# Mutating a minibinder against an Azospirillaceae host attachment protein

The target was a host attachment protein from Azospirillaceae, possibly a single domain of it: MNKRGTIWFVLADGGRTRILQRRSSDHRHFEVVIDEKSAEVQTPGHDLVSDRPGRSYESASPSRHAVDGKADPHEAAKLRFEVAIAELVNRAAAQGLFDTLVLVAPPRVLGDIRQALSAQARERLIVEEGKDLLGLPEQMLIKRLTSLLRR

The starting binder was an 80-residue miniprotein: EEEEEEKAKKLKKLAKKLASESNSEKVKEFLEAAGSGAYRLDPGEFLDEQLKYIKNPDYNPKEQQIAMRNFFRLYLELQQ

Predicted structure:
Amino acid sequence: MNKRGTIWFVLADGGRTRILQRRSSDHRHFEVVIDEKSAEVQTPGHDLVSDRPGRSYESASPSRHAVDGKADPHEAAKLRFEVAIAELVNRAAAQGLFDTLVLVAPPRVLGDIRQALSAQARERLIVEEGKDLLGLPEQMLIKRLTSLLRR
Amino acid sequence: EEEEEEKAKKLKKLAKKLASESNSEKVKEFLEAAGSGAYRLDPGEFLDEQLKYIKNPDYNPKEQQIAMRNFFRLYLELQQ
């Protein structure tokens, strides 16, 4: 059914993702599952700062919302990237590749990914951290991920 | 017409690149089929097949990483 002792850490920021795996009994050994950047999302860190309450400043430019009423191409590309992450995780869960899931992303990205997770993946989700940790040095990242499991 | 030809070129280039990085004949066969310009294979079904192939507990973690990367890149390319 599940593979006990394998933990997946999914990190994302809408333009980049890293998925790391670790055995629950081996706190030192993190392996990369994936490390990808979206070619469609131009500047991965650029949009992280735009979750501020400044969004209405550009109300004069969006001509596309009149047709679809929902999305500009940039936001659609970010959502596709986020859904691809979730789909990978969903299939890995169905194949028993991890027992425990930790999801780390800015609140909006985290919500988008969580919404796309299957029931199997959600059952394994034990920790959600609403921050972008992809910018941390590797040493600091490992410490932060480890502390999320311990408290 | 022109859009379809450009899309097929991009997919063929991607498939050729990924195939050159793979040691698995099944992965190469899939990538060649995808590169033929047909959207016949679901990227998710491709990933599932790859994971069945590499589900052996003793398999090399690098093979898992390659399969995941191939899925991710193909999924995004086919969804555009």

The site on the target combined a helix, running from Arg80 to Gln95, with a strand running from Glu31 to Glu36. Phe81, Ala84, Ile85, Leu88 and Ile34 formed a nonpolar patch with charged residues around it. The binder met this surface with its third and fourth helices.

None of these binders was made or assayed, and all structures and binding effects are computed predictions. Each mutant was compared with the baseline, the best design up to that point.

## Pro61 to Asn

The binder's Pro61, in helix 4, rested against target Glu31. Think of its mutation to Asn as a predicted downgrade to binding. The mutant could not be placed reliably on the target, so no contacts explained the loss.

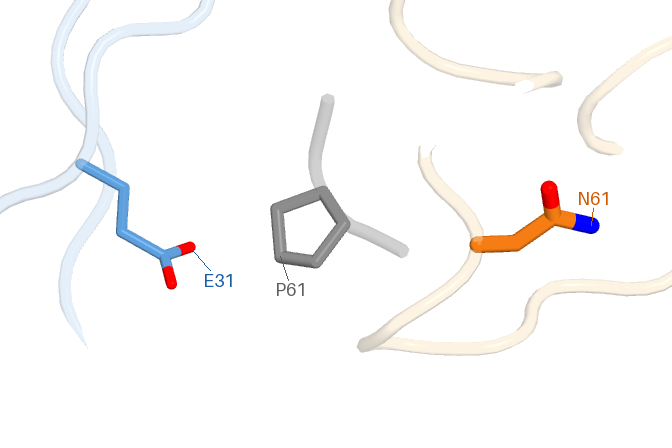
Pro61 to Asn near target Glu31, with the mutant overlaid on the earlier pose, the old side chain gray, the new one orange and the target blue. These views use one predicted model apiece and draw its polar contacts as dashes; the text goes by what most predictions agree on, which may be fewer bonds.

## Asp48 to Glu

Asp48, in binder helix 3, formed a salt bridge with target Arg91. With Glu in its place, the interface was predicted to become weaker. The binding pose was uncertain. Glu keeps the charge but adds a methylene, so the bridge may have depended on the shorter reach of Asp.

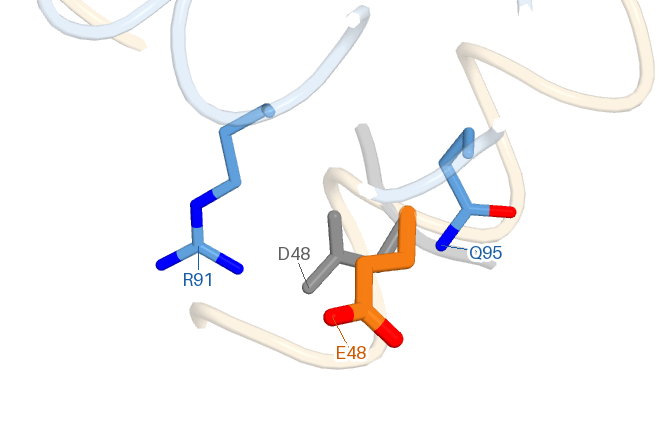
Asp48 to Glu, with target Arg91 and Gln95.

## Phe72 to Met and Gln80 to Leu

The binder's Phe72 lay against target Ile34, Glu36, Phe81, Ala84, Ile85 and Leu88, while its terminal Gln80 hydrogen-bonded to target Glu40. The predicted verdict on the Met72 and Leu80 mutant was an impaired binder.

Met72 kept the nonpolar contacts but lost Glu36, and Leu80 found no lasting partner, although binder Leu51 gained packing on target Arg91. Losing either the broad ring or the terminal hydrogen bond could have been responsible.

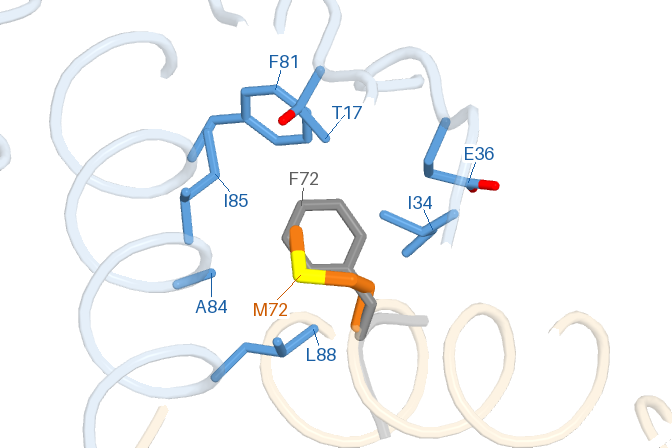
Phe72 to Met among target Thr17, Ile34, Glu36, Phe81, Ala84, Ile85 and Leu88.

## Gly44 to Asp, Lys55 to Thr and Phe71 to Ile

In the binder, the Gly44 backbone hydrogen-bonded to target Arg91, Lys55 bonded to target Gln95, and Phe71 leaned on target Glu87 and Leu88. Introduced together, the three mutations compromised the predicted affinity. No dependable pose emerged. Thr may have been too short to reach Gln95, but the mutations could not be judged separately.

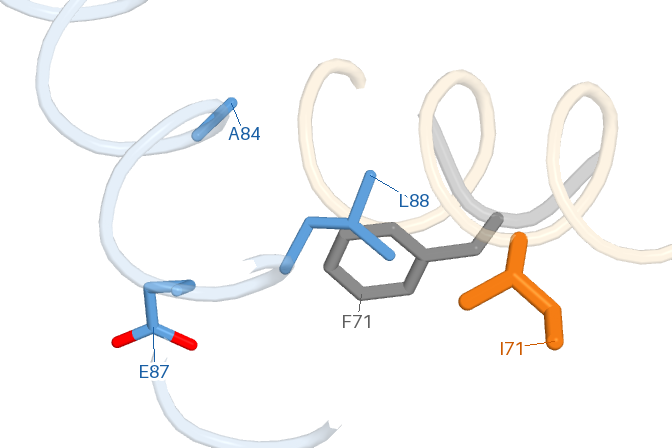
Phe71 to Ile, with target Ala84, Glu87 and Leu88.

## Met68 to Phe, Arg69 to Tyr and Phe72 to His

Along binder helix 4, Met68 touched target Trp8, Val33 and Leu88, Arg69 grazed target Ile34 and Glu36, and Phe72 covered the nonpolar patch. This triple mutation seemed to hurt predicted binding badly. The model gave no trustworthy complex. Bulky new rings may have crowded the strand, or the more polar His may have suited the patch poorly.

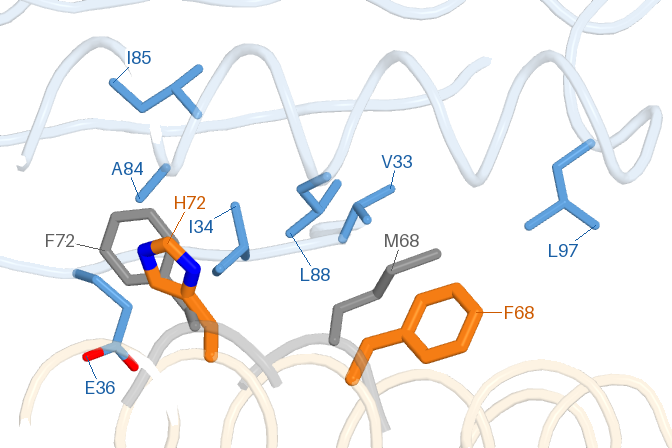
Phe72 to His and Met68 to Phe, overlaid on the earlier pose, with target Val33, Ile34, Glu36, Ala84, Ile85, Leu88 and Leu97.

## Pro57 to Gly and Gln79 to Val

Pro57 sat in a binder loop with no regular target contact, and Gln79, late in helix 4, only brushed target Arg80. This pair counted as a predicted upgrade to binding and became the baseline.

Neither new residue added a contact. Elsewhere, binder Leu47 gained packing on target Glu87 and Leu88, and binder Asp48 gained a backbone hydrogen bond to target Gln95. Binder Leu51, Pro61 and Met68 lost their packing on target Gln95, Glu31 and Leu88, respectively. A more flexible loop may have let the helices settle differently.

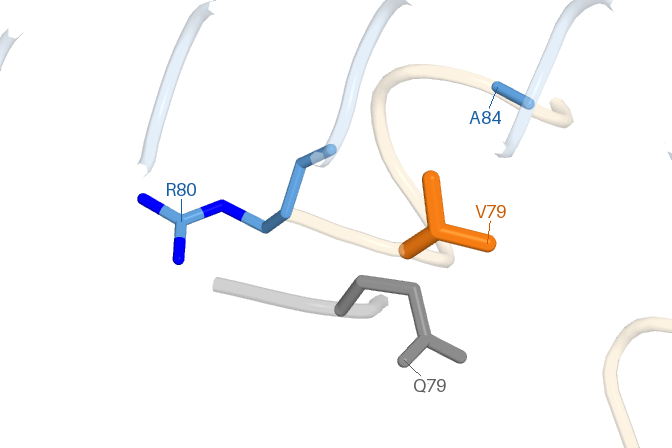
Gln79 to Val, with target Arg80 and Ala84.

## Phe72 to His

In the new baseline, binder Phe72 touched target Ile34, Glu36, Ala84, Ile85 and Leu88. With His as the only mutation, the modelled interface became far weaker. The pose was no longer well defined. His is also aromatic, but burying its ring nitrogens among mostly nonpolar side chains probably cost water interactions that the target could not replace.

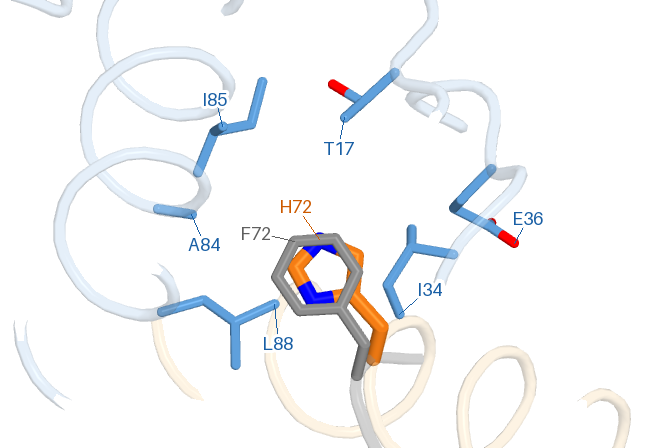
Phe72 to His among target Thr17, Ile34, Glu36, Ala84, Ile85 and Leu88.

## Leu47 to Glu and Phe71 to Val

Binder Leu47 nestled against target Glu87, Leu88 and Arg91, and binder Phe71 also touched Leu88. For the Glu47 and Val71 mutant, the computed verdict was a severely impaired binder. Its position on the target was unresolved. Glu47 would have put a negative charge beside Glu87 and Leu88, while Val71 offered less nonpolar surface, and either might have mattered.

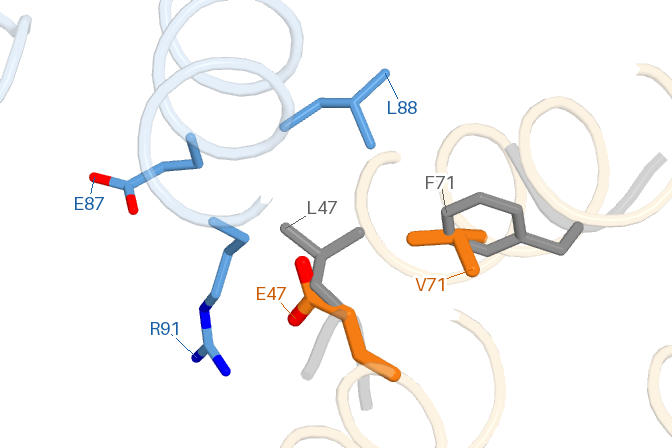
Leu47 to Glu and Phe71 to Val, with target Glu87, Leu88 and Arg91.

## Pro61 to Lys and Phe72 to Asn

Binder Pro61 now only skimmed target Glu31, while Phe72 still occupied the nonpolar patch. Introducing Lys61 and Asn72 sharply reduced the expected affinity. No convincing pose was found. A small polar amide at 72 was the likelier cause, given the His result, though Lys61 was not examined alone.

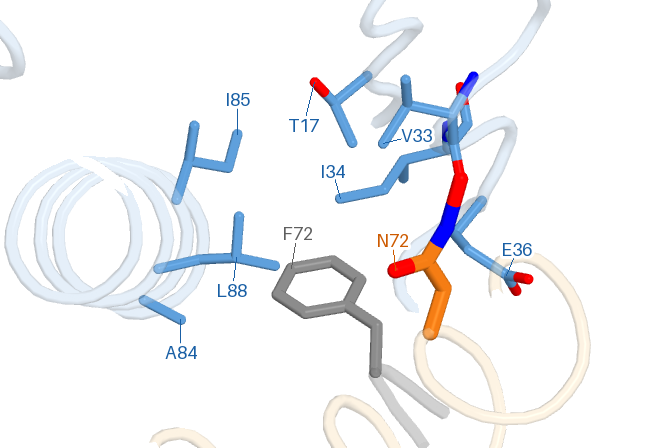
Phe72 to Asn among target Thr17, Val33, Ile34, Glu36, Ala84, Ile85 and Leu88.

## Pro61 to Ser and Gln65 to Asn

Binder Pro61 made light contact with target Glu31, and binder Gln65 lay on target Val32 and hydrogen-bonded to its backbone. The change to Ser61 and Asn65 seemed to help predicted binding, and both were carried forward.

Ser61 hydrogen-bonded to Glu31, while Asn65 only grazed target Glu31, Val32 and Val33. The short hydroxyl side chain may have met the carboxylate in a way that Asn or Lys at 61 could not, but its effect was not separated from that of Asn65.

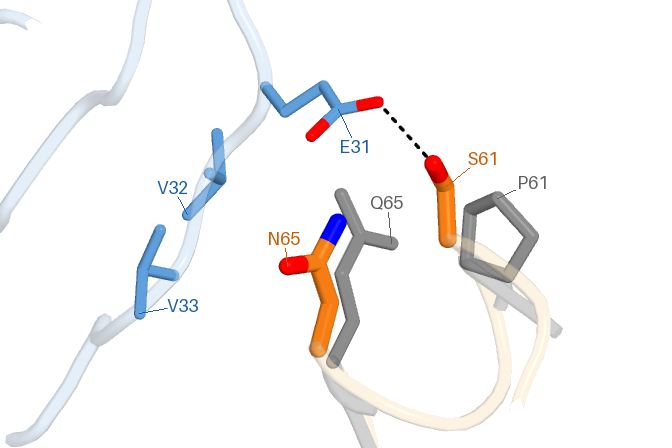
Gln65 to Asn and Pro61 to Ser, with target Glu31, Val32 and Val33.

## Ser22 to Val, Glu25 to Pro and Lys52 to Asn

Binder Ser22, in a loop, and Glu25, in helix 2, had no persistent target contacts, while Lys52 made a backbone hydrogen bond to target Gln95. Think of this trio as a predicted upgrade, and as the next baseline.

Asn52 kept that bond, and Val22 and Pro25 stayed out of the interface. Binder Asn65 gained a hydrogen bond to target Glu31, Met68 traded target Trp8 for Ile34, and Arg69 formed a backbone-to-backbone bond with target Val33. The benefit was plausibly indirect, since proline near the start of a helix can steady a fold.

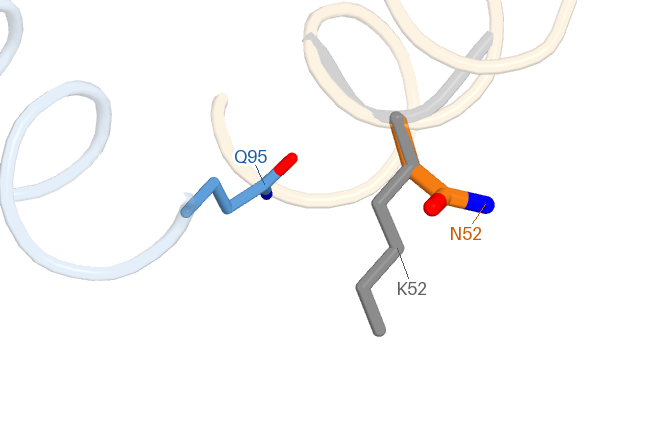
Lys52 to Asn beside target Gln95.

## Asn56 to Leu and Leu76 to Asn

Binder Asn56 lightly touched target Met1, and binder Leu76 pressed against target Glu36 and Phe81. Under these two mutations, the interface was predicted to become much weaker. The complex could not be modelled with confidence. Asn76 may have left Phe81 without a nonpolar partner, although Leu56 could also have contributed.

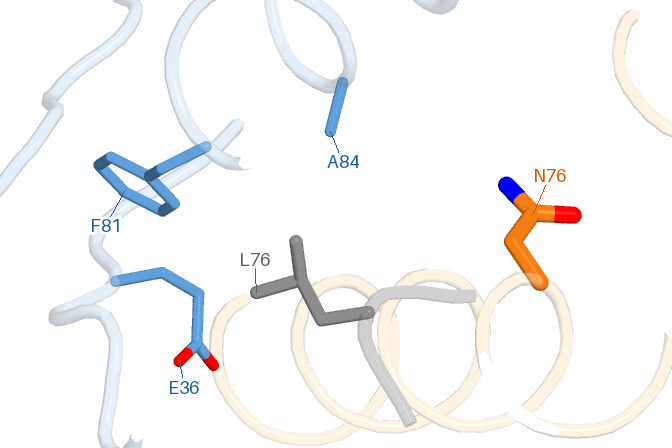
Leu76 to Asn, overlaid on the earlier pose, with target Glu36, Phe81 and Ala84.

## Phe71 to Met

By this stage, binder Phe71 made only marginal contact with target Leu88. The predicted verdict on Met71 was an improved binder, and it was kept as the baseline.

Met71 touched Leu88 just as lightly, while binder Met68 lost target Ile34 and binder Arg69 lost its bond to target Val33. The contacts therefore did not explain the gain. Flexible, unbranched Met may have fitted the helix better than Phe, or than the Ile and Val tried earlier alongside other mutations.

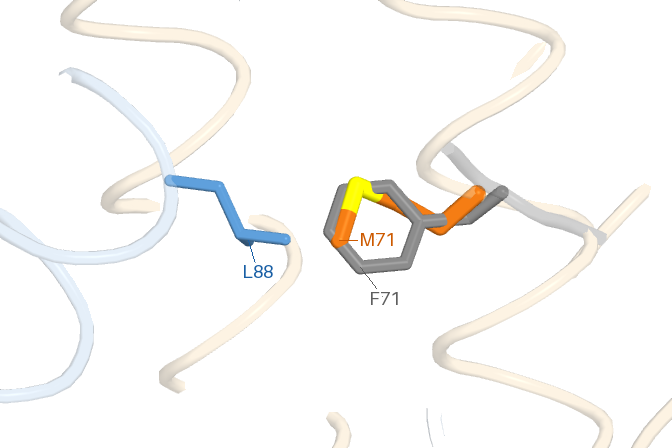
Phe71 to Met near target Leu88.

## Glu32 to Lys, Asp42 to Thr and Leu74 to Gly

Binder Glu32 in helix 2, Asp42 in a loop and Leu74 in helix 4 had no stable contact with the target. Introduced together, their mutations greatly compromised the predicted affinity.

The new residues also stayed clear, yet binder Asn65 lost its bond to target Glu31 and binder Leu76 lost target Glu36. Glycine favors helices poorly and removes side-chain packing, so Gly74 may have loosened helix 4, though it was not isolated.

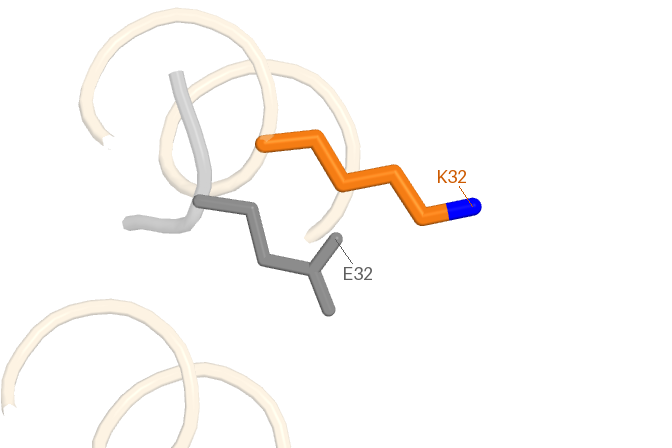
Glu32 to Lys, with the old binder overlaid on the new pose and no target residue near enough to draw.

## Leu11 to Val and Ile66 to Leu

Neither binder Leu11, in helix 1, nor Ile66, in helix 4, engaged the target consistently. These mutations seemed to do little to predicted binding, and the baseline stood. The replacements made no lasting contacts either, and probably preserved enough nonpolar character to maintain the fold.

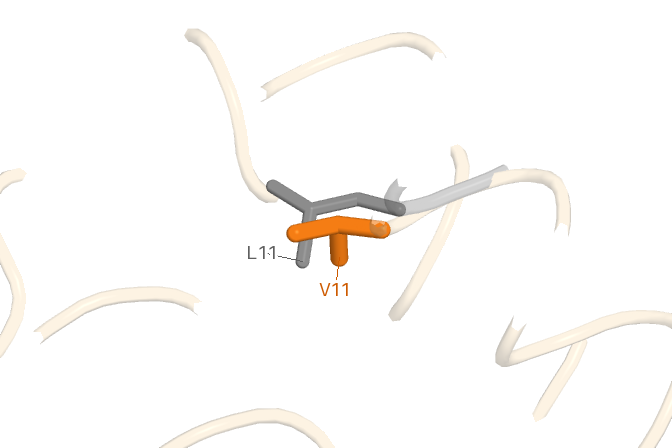
Leu11 to Val, with no target residue within drawing distance.

## Asp48 to Tyr and Phe72 to Asn

Binder Asp48 held target Arg91 through packing and a salt bridge, and made a backbone hydrogen bond to target Gln95. Binder Phe72 remained on the nonpolar patch. The Tyr48 and Asn72 pair amounted to a large predicted downgrade. It yielded no credible pose, probably because it removed both the charge pairing and the central ring.

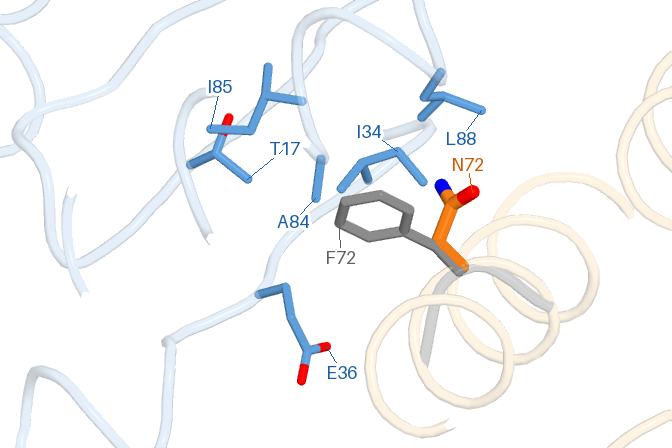
Phe72 to Asn, overlaid on the earlier pose, with target Thr17, Ile34, Glu36, Ala84, Ile85 and Leu88.

## Glu6 to Arg and Ala33 to Glu

Binder Glu6 and Ala33, in helices 1 and 2, lay outside the interface. Under Arg6 and Glu33, the modelled interface became neither clearly stronger nor weaker, and the baseline was retained. The new charges found no steady target partners, which likely explained their small effect.

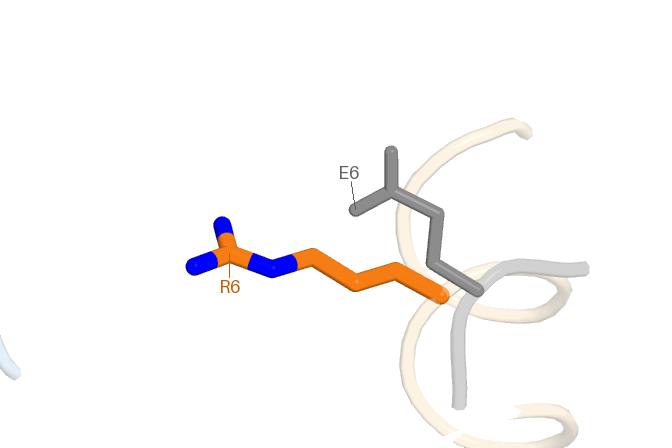
Glu6 to Arg, with no target residue close enough to show.

## Ser20 to Lys and Asn60 to Ser

Binder Ser20, in helix 1, and Asn60, in a loop, lacked sustained target contacts. The computed verdict on Lys20 with Ser60 was a roughly equivalent binder, so neither was kept. Both remained polar and unengaged, presumably leaving the binding face undisturbed.

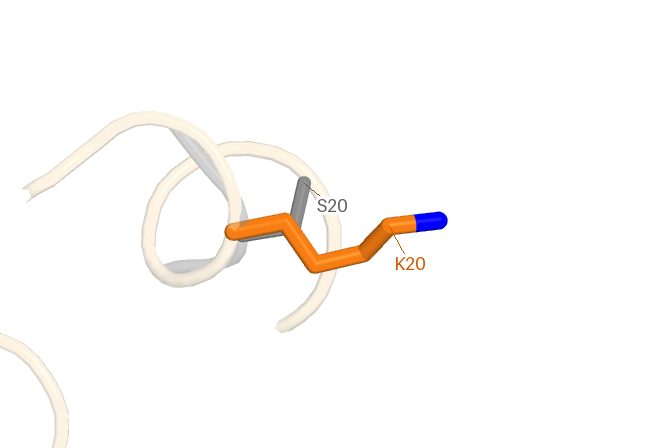
Ser20 to Lys, with no target residue nearby to draw.

## The resulting design

The best design overall was the baseline reached with Phe71 to Met: EEEEEEKAKKLKKLAKKLASEVNSPKVKEFLEAAGSGAYRLDPGEFLDEQLNYIKNGDYNSKEQNIAMRNMFRLYLELVQ

It also carried Val22, Pro25, Asn52, Gly57, Ser61, Asn65 and Val79. It was predicted to bind far better than the starting design, with a confidently modelled interface.

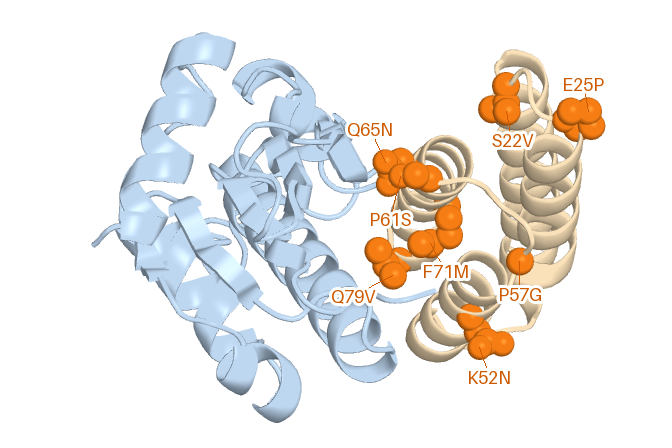
The final complex, with the target pale blue, the binder pale orange and side chains that differ from the start as orange spheres.

## What this target wants from a binder

The predictions favored a large nonpolar ring at binder position 72, over target Ile34, Ala84, Ile85 and Leu88. Every mutant that replaced Phe72 fared worse, those with His or Asn especially so. The favored designs extended this packing with binder Leu47 and Leu51 around target Leu88 and Arg91, Met68 on target Val33, Tyr75 on target Ala84 and Leu76 on target Phe81. Flexible Met was preferred to Phe at binder position 71.

At the rim, the predictions favored short Asp at binder position 48 for target Arg91, where even Glu was worse. The best design also paired binder Arg73 with target Glu36, Ser61 and Asn65 with target Glu31, and Asn52 and Lys55 with target Gln95.

The models argued against polar residues at binder position 72 and, on evidence from combined mutations only, against polar residues at 47 or 76 and glycine within helix 4. Positions away from the target often tolerated change, but some appeared to matter through the way they supported the two binding helices.